# Nanobody edits against a fibronectin type-III domain

The target is a fibronectin type-III domain-containing protein from Amniota.

Target sequence: GYIDRPKGLAFTAVDVDSIKIAWESPQGQVTGYRVTYSTPEDGIQELFPAPDGEDDTAELHGLRPGSEYTVYIVALHNDLESLPLIGTQTTGIHEIMSPGGHDSCSFL

Starting nanobody, numbered sequentially along the chain: QVQLVESGGGLVQAGGSLRLSCAVSGRTSSIGSMGWFRQAPGKEREFVAGIRLDSGKTYVADSAKGRFTISRDNAKNSVYLQMDSLKPEDTALYYCAAFDDDSATGIFTGTGADYWGQGTQVTVSS

All structures and changes in binding described here are computed, not measured.

## Trial 1

The binder's S55, in CDR2, hydrogen-bonds to target E24. Its F108, in CDR3, pairs backbones with target L9 and rests against A10. Does the S55G, F108Y variant outperform the starting design?

Prediction: No, it underperforms badly, so the start remains the working design. The binder docks differently, with G55 out of contact and Y108 against target A22 and W23. Losing both hydrogen bonds may explain the drop.

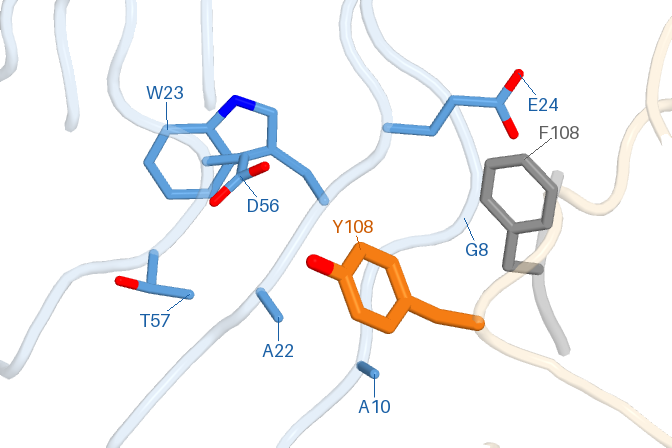
F108Y near target A22 and W23, with the old binder laid onto the new pose (old side chain gray, new orange, target residues blue). These views use one predicted model apiece and draw its polar contacts as dashes; only those that persist from model to model count as bonds in the text.

## Trial 2

The binder's K57, in CDR2, lies against target E24. What effect does K57H have on affinity?

Prediction: Modelled affinity increases, and K57H joins the working design. H57 still touches E24, where a compact ring may sit better than flexible lysine. Binder Y59 gains a hydrogen bond to target K7's backbone and binder I107 meets target L85, although binder A104 loses its backbone bond to target I86.

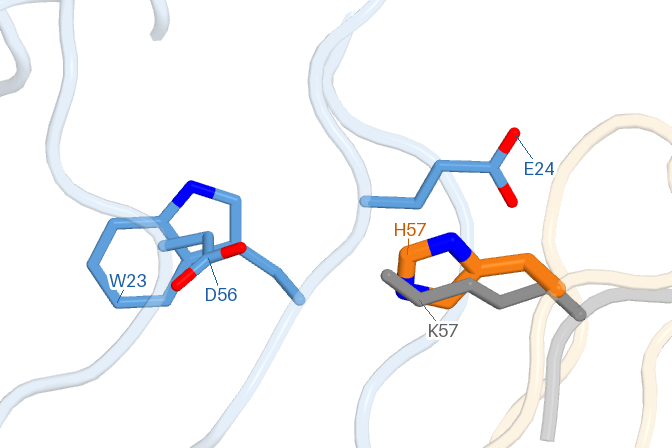
K57H beside target W23, E24 and D56.

## Trial 3

The binder's Y59, in CDR2, covers target G8, A10, A22 and W23 and hydrogen-bonds to the backbones of K7, G8 and E24. Binder F108 meets target L9 and A10. Where does the Y59N, F108W variant land relative to the working design?

Prediction: Far below it. N59 keeps only the G8 bond and the A10 contact, while W108 holds L9 and touches G8 and A10. Small, polar asparagine may leave too much surface uncovered, or tryptophan may be too bulky.

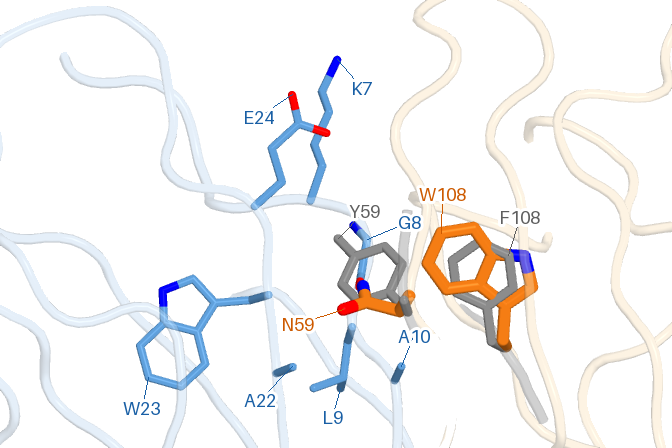
Y59N and F108W near target G8, L9, A10, A22 and W23.

## Trial 4

Binder Y59 supplies both packing and hydrogen bonds, while binder A104, in CDR3, has no lasting hold on the target. Would Y59I with A104D be worth keeping?

Prediction: Not especially; computed binding hardly changes, and neither edit is kept. I59 gives up the hydrogen bonds but still covers target A10, A22 and W23, and D104 forms a salt bridge with target R5. Nonpolar coverage may be what matters most at 59, or the new bridge may offset a loss.

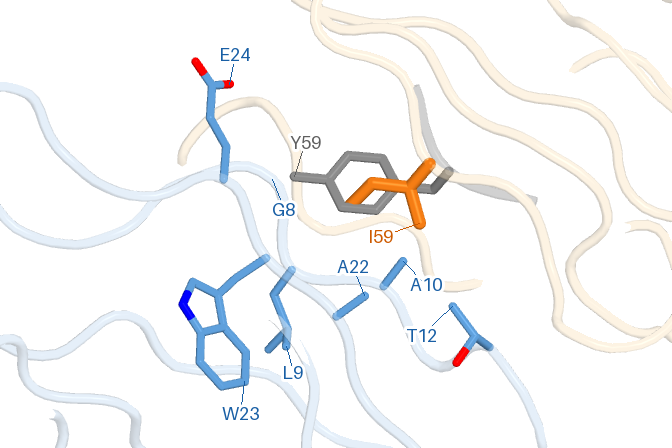
Y59I beside target A10, A22 and W23.

## Trial 5

The binder's G106, in CDR3, makes a backbone hydrogen bond with target L9. Is the G106K variant a weaker or stronger partner?

Prediction: Much weaker, it appears. K106 finds no stable contact, and binder I107 leaves target L85. The loop probably needs glycine's small size or backbone freedom to lie along the target strand.

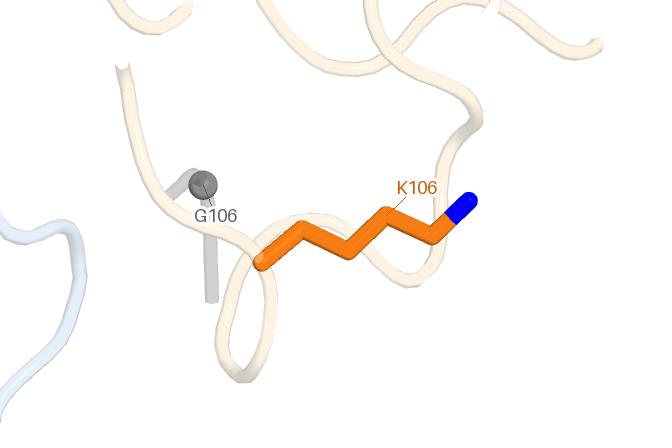
G106K with the old binder laid onto the new pose and no target residue close enough to draw.

## Trial 6

Binder H57 touches target E24, and binder G106 bonds to target L9. Would H57R with G106I disrupt binding?

Prediction: Yes, modelled binding is severely disrupted. R57 stays against E24 and adds a salt bridge to target D56 and a hydrogen bond to W23's backbone. However, I106 only grazes target L9, I86 and G87, and binder S55 releases E24. Replacing the glycine is the likelier cause, given trial 5, though arginine may contribute.

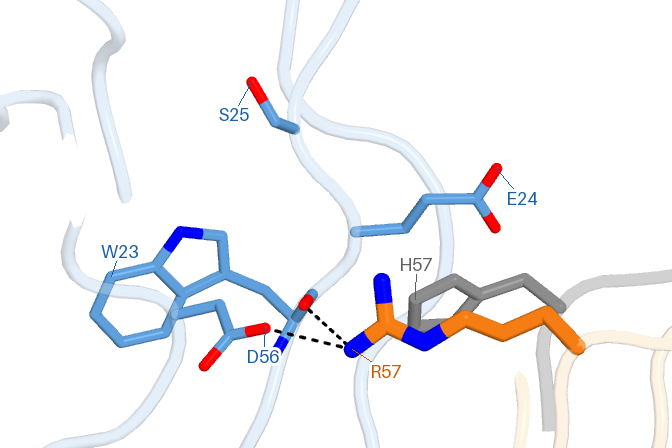
H57R near target W23, E24 and D56.

## Trial 7

In the binder's CDR2, R52 touches target K7 and forms a salt bridge with E24, to which binder S55 also bonds. Does the R52Y, S55V variant outperform the working design?

Prediction: No, it falls far short. Its placement is too uncertain for contacts to be read. Trading polar partners of E24 for greasier side chains may leave that carboxylate poorly satisfied.

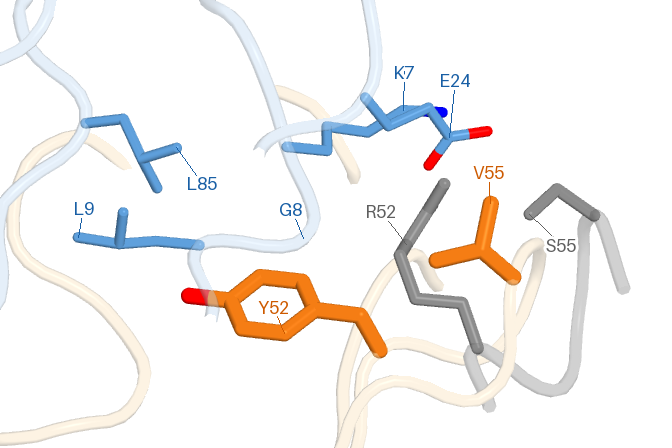
R52Y and S55V near target K7, G8 and E24.

## Trial 8

In the binder's CDR3, A104 is free of steady contacts, while I107 nestles against target L9 and L85. How do A104R and I107D together affect affinity?

Prediction: Modelled affinity decreases. R104 lies against target R5 and pairs backbones with I86, while D107 abandons both leucines for G8. A charge likely suits that hydrophobic patch poorly, and the two arginines may also repel.

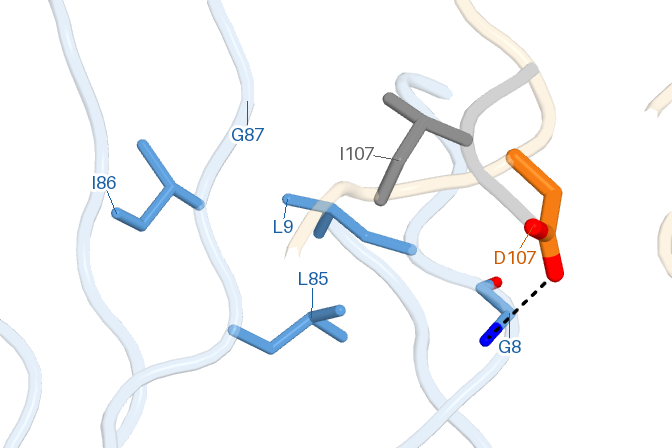
I107D near target G8, L9 and L85.

## Trial 9

Binder R52 bridges to target E24 but also lies against the positively charged K7. Binder I107 contacts target L9 and L85. Where does the R52N, I107V variant land?

Prediction: Above the working design, which takes on both edits. N52 hydrogen-bonds to E24, and V107 keeps both leucine contacts, though binder Y59 loses its bond to K7. Neutral asparagine may satisfy E24 without bringing a like charge near K7, but neither edit is tested alone.

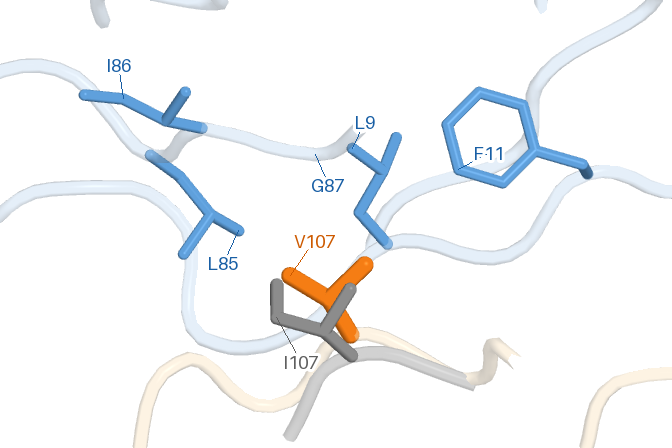
I107V beside target L9, F11 and L85.

## Trial 10

The binder's G110, in CDR3, makes no sustained contact with the target. Would G110A be worth keeping?

Prediction: No, computed binding declines sharply. A110 is also out of contact, yet binder V107 loses target L85 and binder Y59 loses its bond to target E24's backbone. The added methyl may reshape the loop, at least alongside its current neighbours.

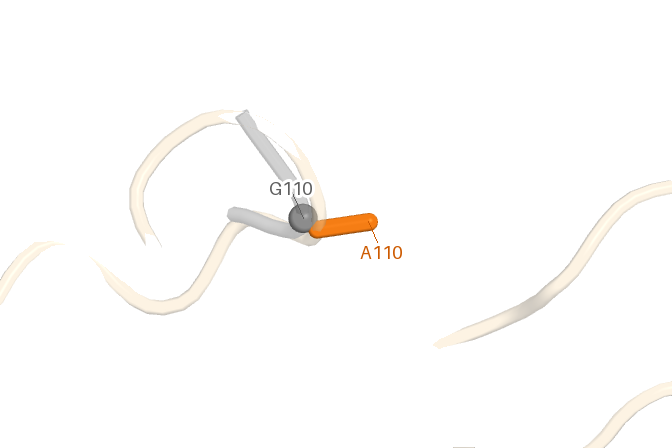
G110A, with no target residue near enough to draw.

## Trial 11

Neither A104 nor G110 in the binder's CDR3 holds the target steadily. Is the A104G, G110A variant a weaker or stronger partner?

Prediction: Far weaker, it appears. Neither new residue engages the target, and the binder shifts. Its framework D62 and K65 reach target T57 and D56, while its S55 and Y59 lose target E24 and W23, respectively. Any flexibility from G104 seems unable to offset G110A.

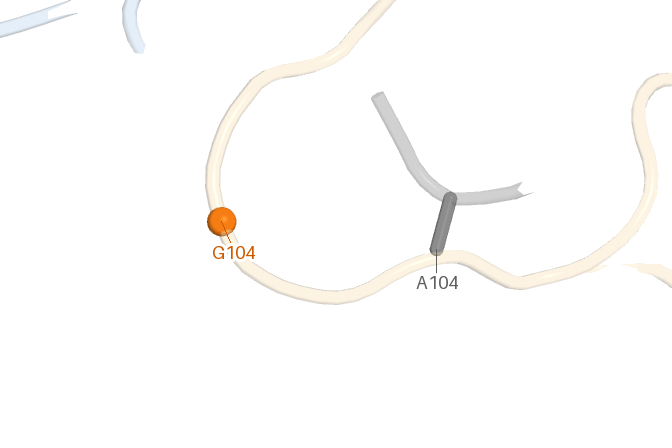
A104G with the old binder laid onto the new pose and no target residue within drawing range.

## Trial 12

The binder's T111, in CDR3, just brushes target T88. Would T111S disrupt binding?

Prediction: Yes, modelled binding is heavily disrupted. S111 loses that touch, and binder V107 comes off target L85. So faint a contact hardly explains the drop; threonine's branched side chain may instead brace the loop.

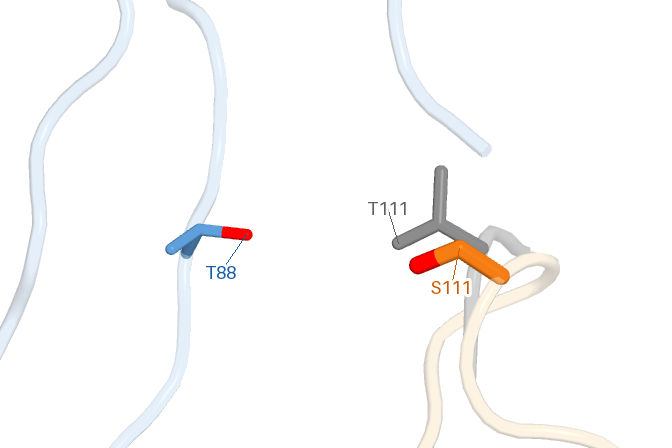
T111S near target T88.

## Trial 13

Binder S55 hydrogen-bonds to target E24, and binder G106 to target L9. Does the S55R, G106R variant outperform the working design?

Prediction: No, it does far worse, and no reliable docking emerges. The result fits the earlier losses on replacing G106, but the share due to S55R is unknown.

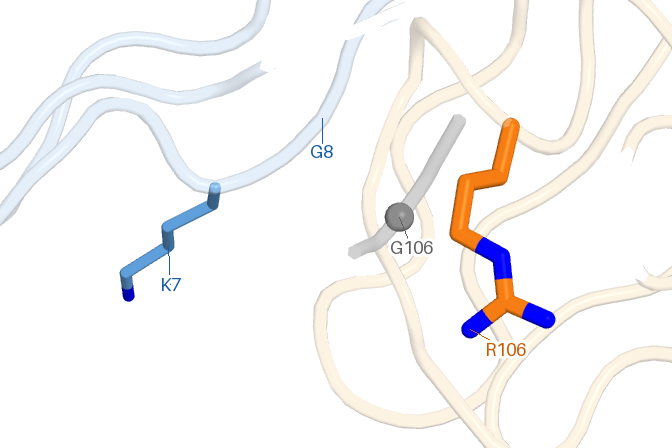
G106R near target K7 and G8, with the variant laid onto the earlier design's pose.

## Trial 14

Binder F108 pairs backbones with target L9 and leans on A10, while binder G110 stays clear of the target. What effect do F108L and G110A together have on affinity?

Prediction: Modelled affinity increases, and both edits enter the working design. L108 keeps the L9 bond but drops the A10 contact, and A110 remains out of touch. Because G110A alone does badly on the same background, F108L makes the difference. The contacts do not show why; a smaller side chain may let the loop accommodate the alanine.

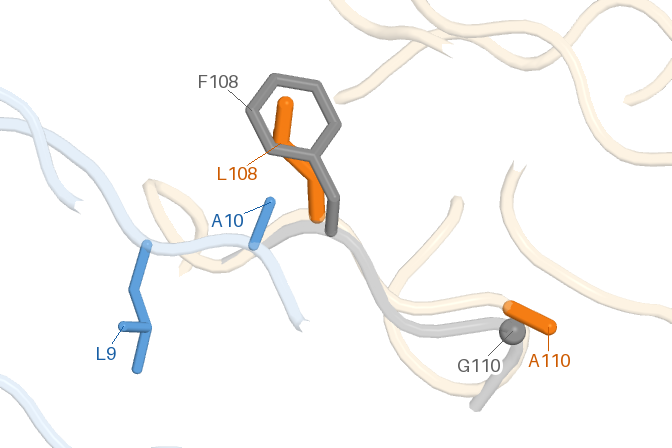
F108L and G110A near target L9 and A10.

## Trial 15

Binder S55 and G106 still bond to target E24 and L9, respectively. Where does the S55R, G106D variant land?

Prediction: Far below the working design. R55 forms a salt bridge with E24 but also presses against target K7, and binder N52 loses its E24 bond. D106 keeps the L9 bond, so that bond alone is not enough. Arginine may displace a useful partner, or aspartate may strain the loop.

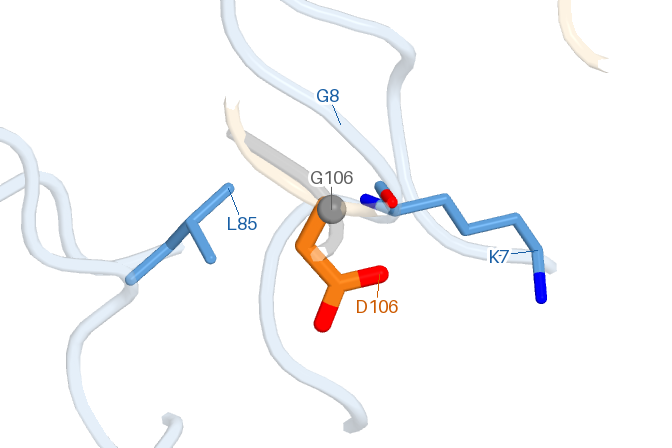
G106D near target K7, G8 and L85.

## Trial 16

Binder V107 sits against target L9 and L85. Would V107S be worth keeping?

Prediction: No, computed binding declines steeply. The binder shifts, S107 merely skims target F11, and binder G106 loses its bond to L9. A hydrophobic side chain here probably anchors the loop to the leucines.

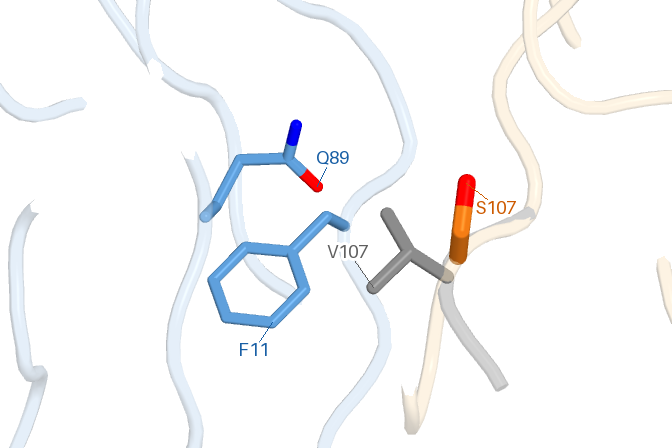
V107S near target F11 and Q89, with the old binder laid onto the new pose.

## What the target wants

The best design comes from trial 14 and carries R52N, K57H, I107V, F108L and G110A. It is predicted to bind far better than the start, with a confidently modelled interface.

Final sequence: QVQLVESGGGLVQAGGSLRLSCAVSGRTSSIGSMGWFRQAPGKEREFVAGINLDSGHTYVADSAKGRFTISRDNAKNSVYLQMDSLKPEDTALYYCAAFDDDSATGVLTATGADYWGQGTQVTVSS

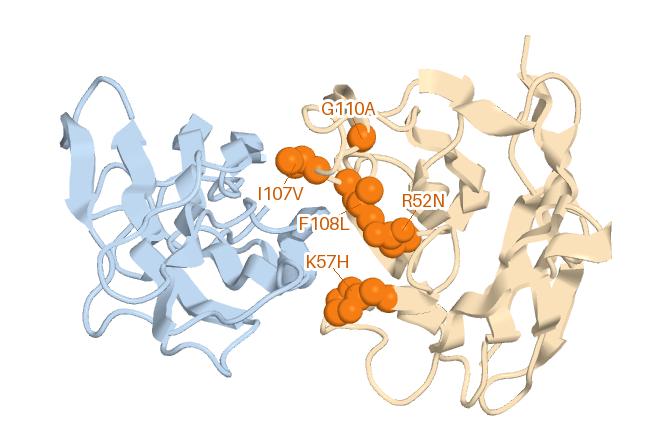
The final complex, with the target pale blue, the binder pale orange and side chains that differ from the start as orange spheres.

The predictions favor a CDR3 that lies along the target's strand, with binder G106 and L108 bonding to target L9's backbone and binder T109 against target F11. They favor glycine at 106, isoleucine or valine at 107 for target L9 and L85, and threonine at 111. Leucine suits 108, and alanine at 110 does well only in its company.

Around target E24, they favor compact polar groups: binder N52, S55 and H57. Position 59 seems to need a sizeable hydrophobic surface over target A10, A22 and W23. The unedited framework also contributes, with binder F47 against target A10 and T12, and binder D62 bonding to T12's backbone and forming a salt bridge with K20.

The predictions disfavor any tested side chain at 106 and polar residues at 107. Replacing S55, or putting tyrosine or tryptophan at 108, also fares poorly, though these are only tried in pairs. Extra salt bridges do not by themselves signal better predicted binding.